A binder for this site on the cellobiose-specific IIA component of the Propionibacterium PTS system had to satisfy two kinds of chemistry at once. The target's helices presented acidic and neutral polar side chains, which are costly to bury without partners, close beside hydrophobic ones that continued into a loop.

The target sequence was: MPPSSTVWLMDDGRSGAPAGASSQPDNPTSELSTFSFRIIALAGEAHSLAVQSIRASQHSDFAEAGTLLERAEARLTDCHEVQTEALTAHARGEQLPVDILLIHAQDHLSMASTMIEDAQVFLDIYRRLATSPANPIPLEE

The starting design was a helical minibinder of 91 residues: SIEEEIERILEEARRRLLAEFERLSEKFEEFIPKNPFLARERKEIGFAFEFLEEAEDNLEKHLYVLIIRNELRFWKRQIAKALERARRRRR

The two are predicted to dock like this:
């Protein structure tokens, strides 16, 4: 069974979550929900960085756009490491929380992944436009 | 019934995801073992398919379908990145 629920998610540097909302951190349910909450927080950060990368691309700041996209990808990798922890624990016999919160976390992860993929496409497009005169792309069916 | 319809949709999703997992595993079968990170991700996706197969209700099945989809998407991107890095080193 997992230990106390107050581990890494309530520590410094990752305070975007509602850390300390409860003064009773010894609830086993809190322990089980830490994976979902960590995924949601990291995916949100990845999504935000990808959006910022797109904005930088729109202003032709391609070095900044690239840096922001790399940071977004690092946060997405962190999401997947958390999910790997959960899957590994489950393989050893620990109970994975099968609930709406973890399903919701998957949706956040999926949205962040999509935004990162889109940000890379926009970076490539804006970079090409900045380096040569562009013809309008024909409207296709 | 609604439950039977949901189960059918989830089974179709499982089949599509498994086909993609097998396709990637076969296509890169010599490369993946050389990269410990990619090999670990393959193993974890395999566990997730086992958990999906063992799942008893549609909520649990739905959860694992979503997990597998996200992990496959990530793994595919990481394979592409690792291949690009390897090609740049071995010209």
């Amino acid at each position: 069974m997992p230990p106390s629920s107050t581990v890494w998610l309530m520590d410094d540097g990752r305070s975007g979550a509602p850390a300390g909302a409860s003064s009773q951190p010894d609830n086993p349910t809190s322990e089980l929900s830490t994976f979902s909450f960590r995924i949601i927080a990291l995916a949100g950060e990845a999504h935000s960085l990808a959006v910022q990368s797109i904005r930088a691309s729109q202003h032709s700041d391609f070095a900044e756009a690239g840096t922001l996209l790399e940071r977004a990808e690092a946060r997405l990798t962190d999401c997947h490491e958390v999910q790997t922890e959960a899957l590994t624990a489950h393989a050893r016999g620990e109970q994975l929380p099968v609930d709406i919160l973890l399903i919701h976390a998957q949706d956040h992860l999926s949205m962040a992944s999509t935004m990162i993929e889109d940000a890379q496409v926009f970076l490539d497009i804006y970079r090409r436009l900045a380096t040569s005169p562009a013809n309008p792309i024909p409207l296709e069916e | 019934s609604i439950e039977e319809e949901i189960e059918r949709i989830l089974e179709e999703a499982r089949r599509r995801l498994l086909a993609e997992f097998e396709r990637l595993s076969e296509k890169f079968e010599e490369f993946i073992p050389k990269n410990p990170f990619l090999a670990r991700e393959r193993k974890e996706i395999g566990f997730a398919f086992e958990f999906l197969e063992e799942a008893e209700d549609n909520l649990e099945k739905h959860l694992y379908v979503l997990i597998i989809r996200n992990e496959l998407r990530f793994w595919k991107r990481q394979i592409a990145k690792a291949l690009e890095r390897a090609r740049r080193r071995r010209r």

Nothing was measured in a lab, so every structure and outcome described here was a computed prediction. Each variant was made from the baseline, the best design up to that point, and compared with it.

The L66R and I67S variant was predicted to bind the target far worse. On binder helix 3, L66 had rested against target Q106, and I67 against target Q83, L87 and Q106. Arginine formed a salt bridge with target D107, and serine a hydrogen bond with target Q83, but binder F47 and Y64 lost contacts. The new polar pairings probably could not repay the loss of two hydrophobic side chains.

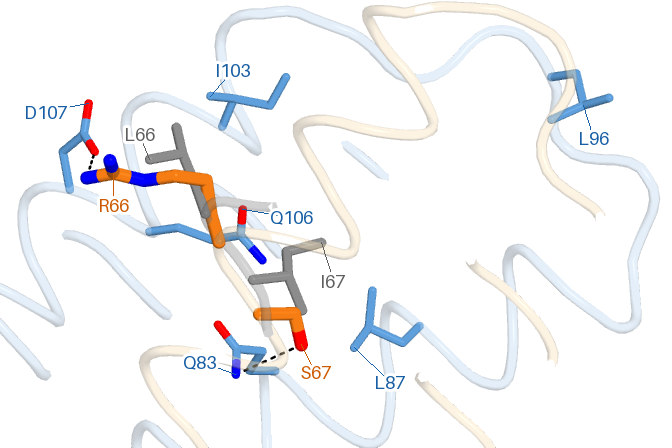
I67S and L66R, with old side chains in gray, new ones in orange, and target residues including Q83, L87, Q106 and D107 in blue. Here and below, any dashes link polar atoms that lie close in one sampled model; the text goes by what most predictions agree on, which may be fewer bonds.

When H62M and I67K were put into helix 3, predicted affinity fell sharply. Methionine packed against target I103, which histidine had only grazed. Lysine kept isoleucine's contacts with target Q83 and L87 but lost Q106. An unpaired charge in the middle of the interface was a plausible cost, though the mutations were not separated.

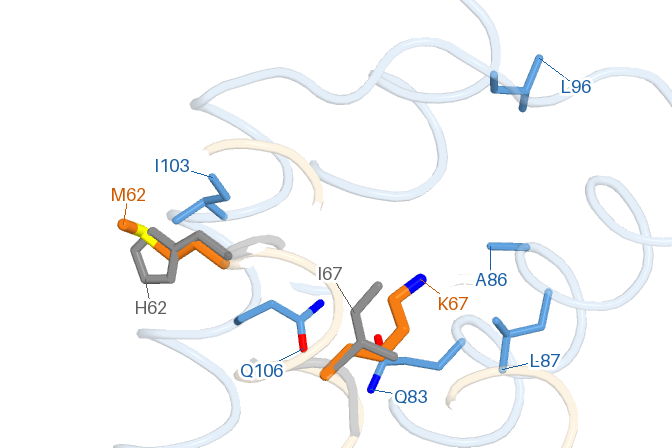
I67K and H62M near target Q83, L87, I103 and Q106.

Assessed with E7S and Y64F, the binder was predicted to perform like the baseline. Position 7, on helix 1, had no lasting target contact either way. On helix 3, phenylalanine gave up tyrosine's hydrogen bond to target H90 but lay against H90 and L96, suggesting that the hydroxyl was dispensable.

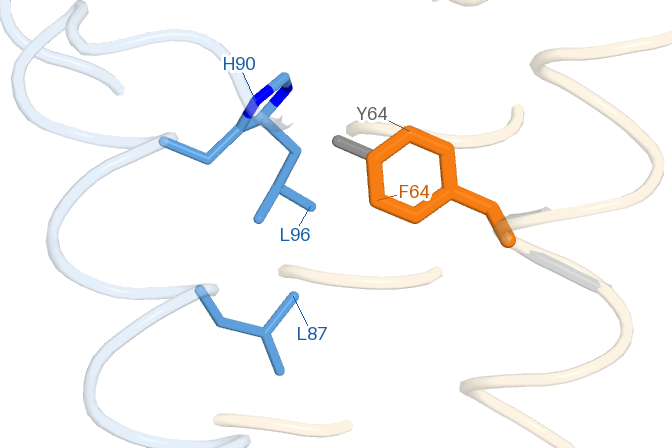
Y64F beside target H90 and L96, with the old binder laid onto the new pose.

The F47W and N70Q variant was predicted to bind less well. Tryptophan, on helix 2, added target T88 to the existing contact with A91. On helix 3, glutamine stayed against target L109 and S110 but lost asparagine's hydrogen bonds to the side chain and backbone of target Q106. Its extra methylene may have carried the amide out of register.

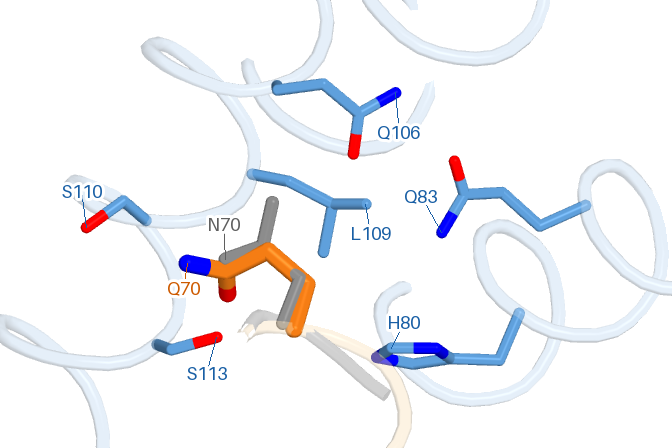
N70Q among target Q106, L109 and S110.

With E71S and R73S in helix 3, computed affinity fell. Serine 71 kept a hydrogen bond to target Q83 but no longer reached H80. Binder R73 had engaged the target's S110 backbone, S113 and T114 and formed a salt bridge with E117, whereas serine scarcely reached that patch. Both replacements appeared too short.

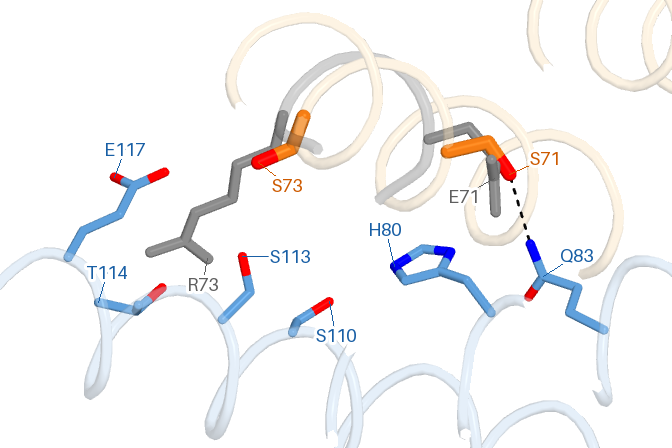
R73S and E71S opposite target H80, Q83, S113 and E117.

Assessed with F37M, E41R and F74V, the binder was expected to underperform the baseline. On helix 2, methionine lost a faint contact with target E81, while arginine turned a like-charge pairing with that residue into a salt bridge. On helix 3, valine retained target H80 but lost T77. The reduced packing may have outweighed the better charge match.

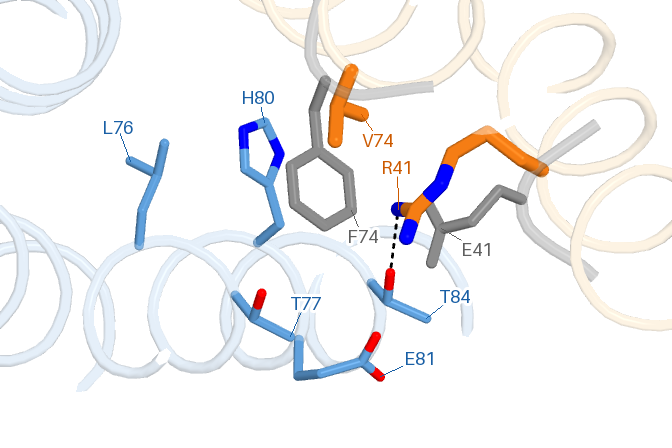
E41R and F74V near target T77, H80, E81 and T84.

The R40K and F51K variant, altered on helix 2, was modelled as a weaker binder. Lysine 40 did not keep arginine's salt bridge to target E81. Binder F51 had covered target L87, H90 and A91, but lysine met only H90, presumably a poor substitute for a ring on this largely nonpolar patch.

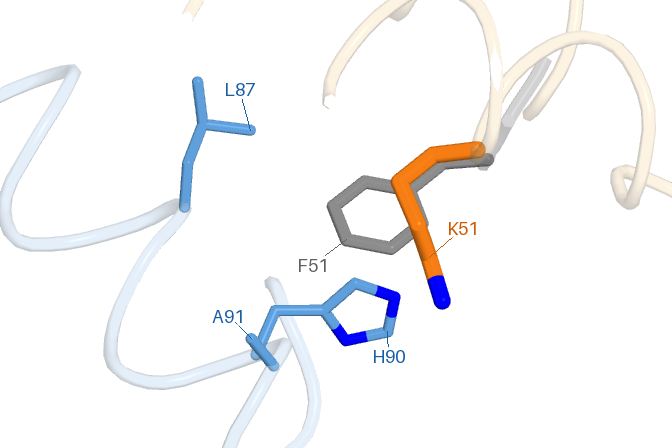
F51K beside target L87, H90 and A91.

When E41H, L59F and W75F went into the binder, predicted affinity rose. At the start of helix 3, L59 had touched target V98 and I103, and phenylalanine extended this to D99 and I100. Histidine 41 removed a negative charge near target E81 but gave up a hydrogen bond to T84. Position 75, on helix 3, stayed out of steady contact. Elsewhere, binder F37 and A48 settled against target T77 and L87 respectively, and binder R40 lost its salt bridge. Broader packing and reduced repulsion could both have helped, and all three mutations passed into the new baseline.

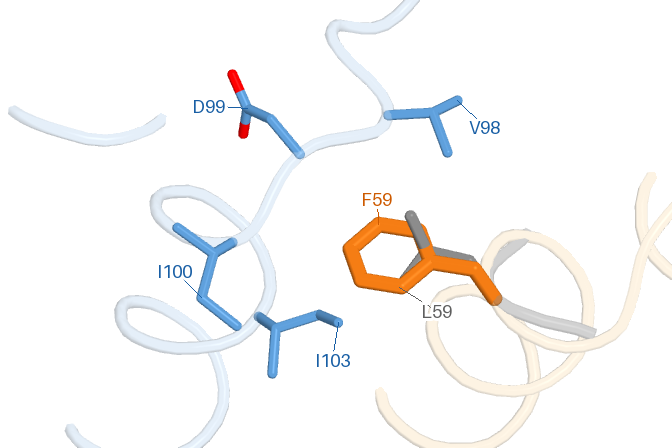
L59F beside target V98, D99, I100 and I103, with the old binder laid onto the new pose.

Assessed with A48Y and L66I, the binder was predicted to fall short of this baseline. Tyrosine, on helix 2, met only target L87, as alanine had, and isoleucine kept target Q106 but lost I103. Binder F47 and F51 both left target A91, hinting that the added bulk displaced helix 2.

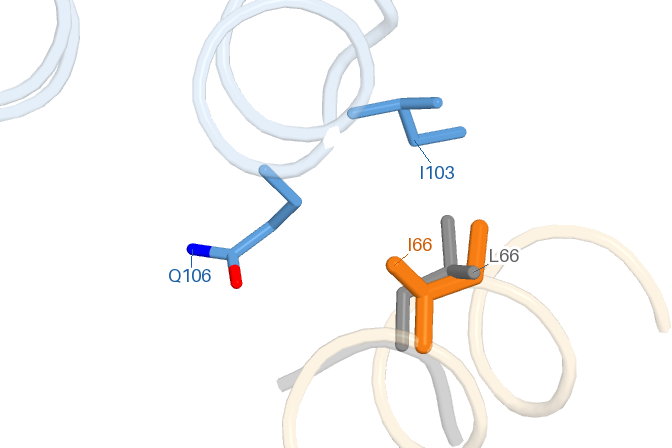
L66I next to target I103 and Q106.

The F59Y, I67L and R73Y variant was predicted to bind much more weakly. Tyrosine 59 kept the ring's contacts and added a hydrogen bond to the backbone of target I100, while leucine met the same residues as isoleucine. Tyrosine 73 reduced the salt bridge with target E117 to a hydrogen bond and lost the bonds to target S110 and T114. That was the most visible loss, although altered branching at position 67 may also have mattered.

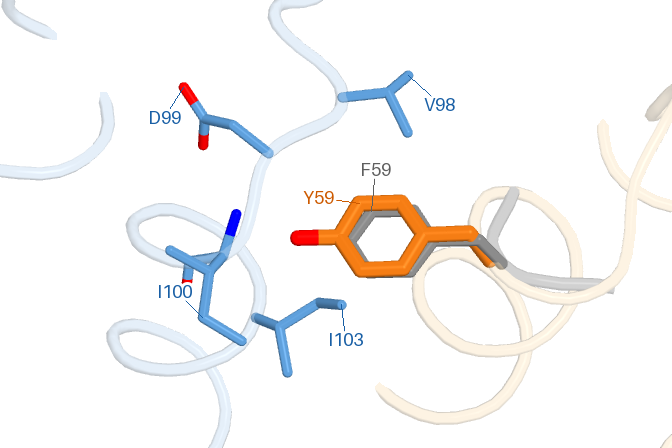
F59Y against target V98, D99, I100 and I103.

Once A48K, E56R and L66F were introduced, computed affinity dropped steeply. Lysine brought a charge against hydrophobic target L87, and binder loop position 56 made no stable contact before or after. Phenylalanine kept target Q106 and exchanged I103 for D107 and S110. Binder E44, F47 and Y64 each lost an interaction, so the larger side chains may have disturbed the wider fit.

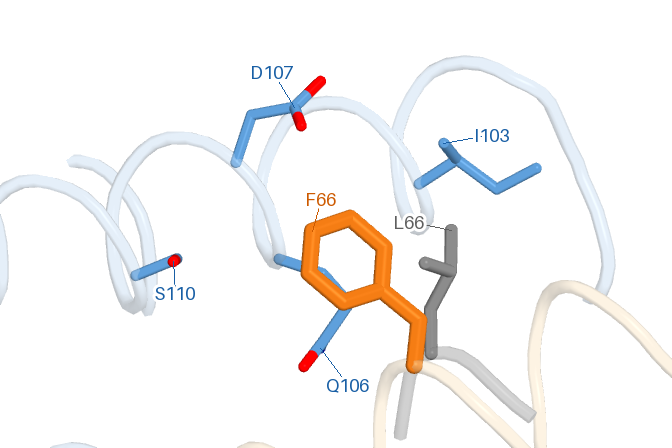
L66F among target I103, Q106, D107 and S110.

Assessed with Y64L, I67Q and R77H, all on helix 3, the binder trailed the baseline in predicted affinity. Leucine kept target L96 but could not hydrogen bond to H90. Glutamine gained a hydrogen bond to target Q83 while losing L87, and histidine gave up arginine's salt bridge with target E73. Any of these losses could have contributed.

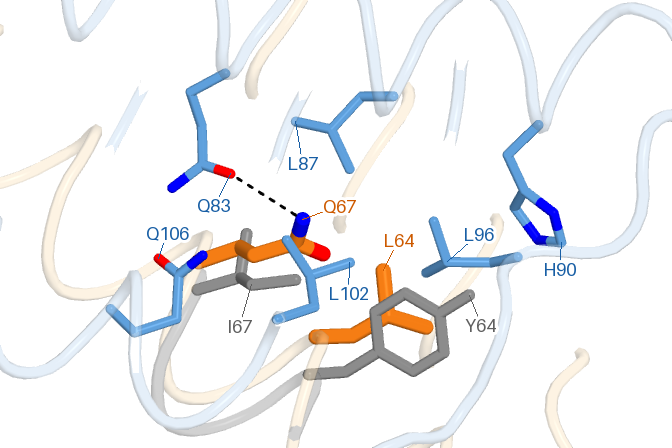
I67Q and Y64L near target Q83, L87, H90 and L96.

The E5A and F47Y variant was expected to bind about as well as the baseline, and was not kept. Position 5, on helix 1, lay outside the interface in both forms. Tyrosine rested on target A91 just as phenylalanine had, its hydroxyl apparently adding little.

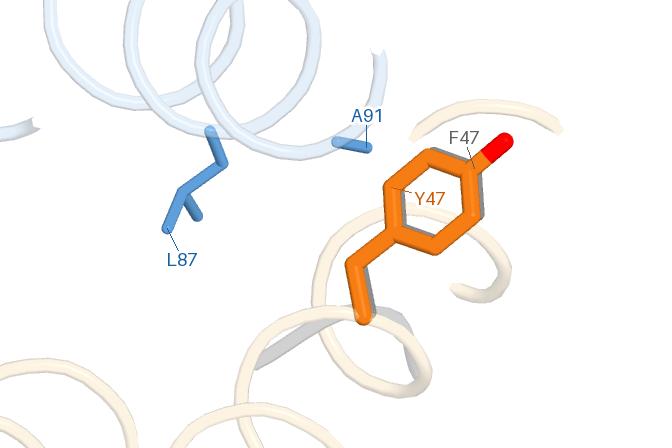
F47Y near target L87 and A91.

When R42A and E44G were put into helix 2, modelled affinity rose. Neither residue at position 42 held a target contact. Binder E44 had lain against target T84 and hydrogen bonded to T88, whereas glycine only brushed target T84 and L87. Meanwhile, binder R40 regained its salt bridge with target E81, and binder H41 packed against that glutamate and hydrogen bonded to target T84. Removing a long acidic side chain may have let its neighbours seat better, though an indirect effect of R42A was possible. Both mutations joined the baseline.

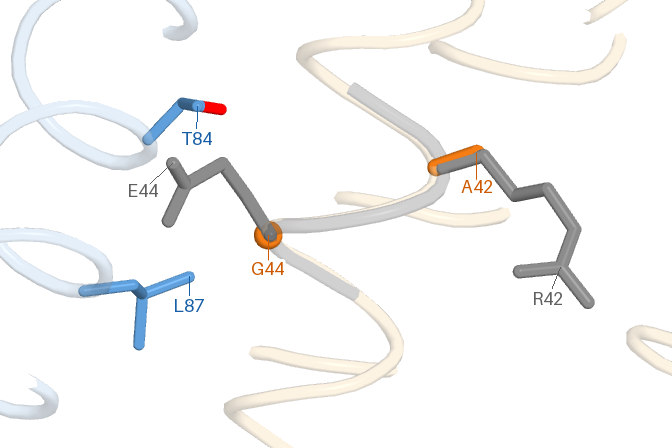
E44G and R42A with target T84 and L87, the old binder laid onto the new pose.

Assessed with R73K and K81R on helix 3, the binder was predicted to match the baseline, which stayed unchanged. Lysine 73 kept the salt bridge to target E117 but shed the contacts with target S110, S113 and T114. Arginine 81 preserved the salt bridge to target E73 and added packing there. Charge thus seemed more important at binder position 73 than arginine's extra hydrogen bonds.

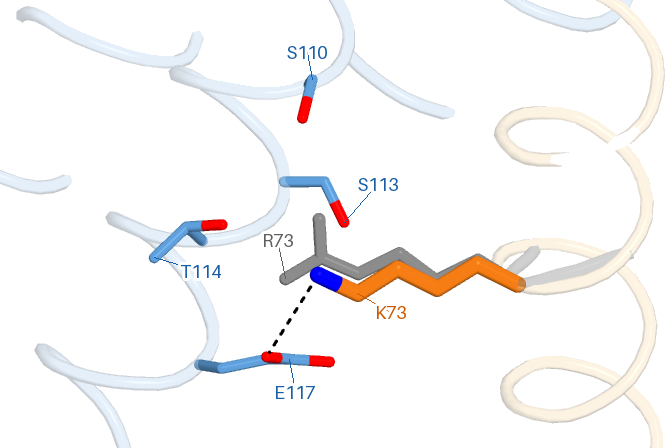
R73K opposite target S110, S113, T114 and E117.

The E54L and F59Y variant was computed to bind about equally well, and was not carried forward. Position 54, on helix 2, had no persistent target contact in either form. Tyrosine traded packing against target I100 for a hydrogen bond to its backbone. This tolerance suggested that the earlier large decline involving F59Y owed more to I67L, R73Y or both.

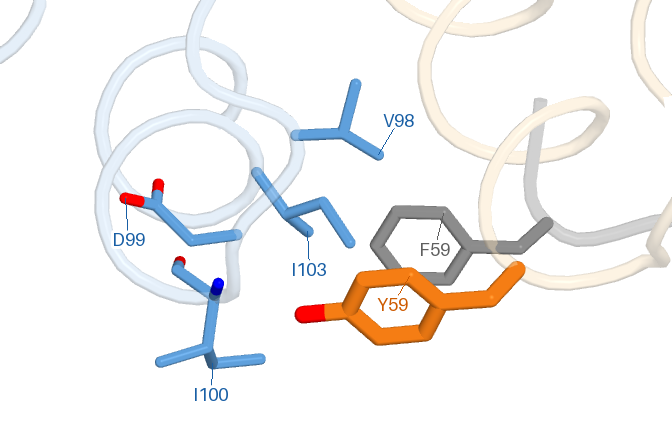
F59Y alongside target V98, D99, I100 and I103.

The best design carried E41H, R42A, E44G, L59F and W75F. It was predicted to bind far better than the starting design, with a confidently modelled interface. Its sequence was: SIEEEIERILEEARRRLLAEFERLSEKFEEFIPKNPFLARHAKGIGFAFEFLEEAEDNFEKHLYVLIIRNELRFFKRQIAKALERARRRRR

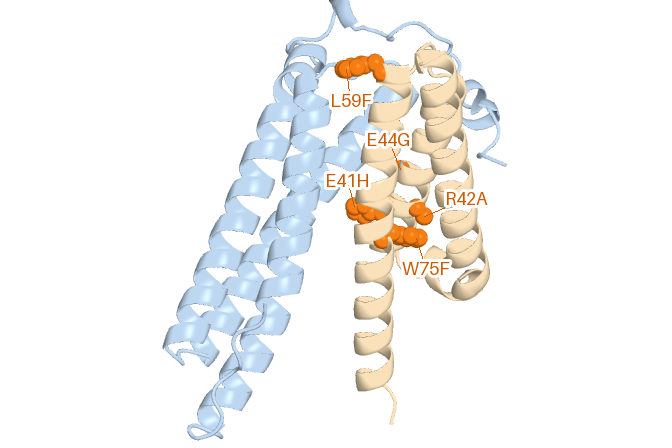
The whole final complex, with the target in pale blue, the binder in pale orange and side chains that differ from the start as orange spheres.

Overall, the predictions favored a hydrophobic strip on binder helix 3: an aromatic ring at 59 and leucine at 63 against target V98 and I103, a ring at 64 beside target H90 and L96, and L66 and I67 spanning target I103, Q106, Q83 and L87. Further along, they favored N70 for target Q106, E71 for target H80 and Q83, and F74 over target T77 and H80. Positive charges suited binder position 73, facing target E117, and positions 77 and 81, facing target E73. On helix 2, the preferred pattern was R40 and H41 near target E81, small residues at 44 and 48, and rings at 47 and 51 by target A91.

Because mutations always came in groups, these assignments remained inferences. With that caution, the predictions argued against replacing binder L66 or I67, even with an isomer, adding bulk at 48, putting a charge at 51, or giving up the polar contacts at 70 and 71 and the positive charge at 73.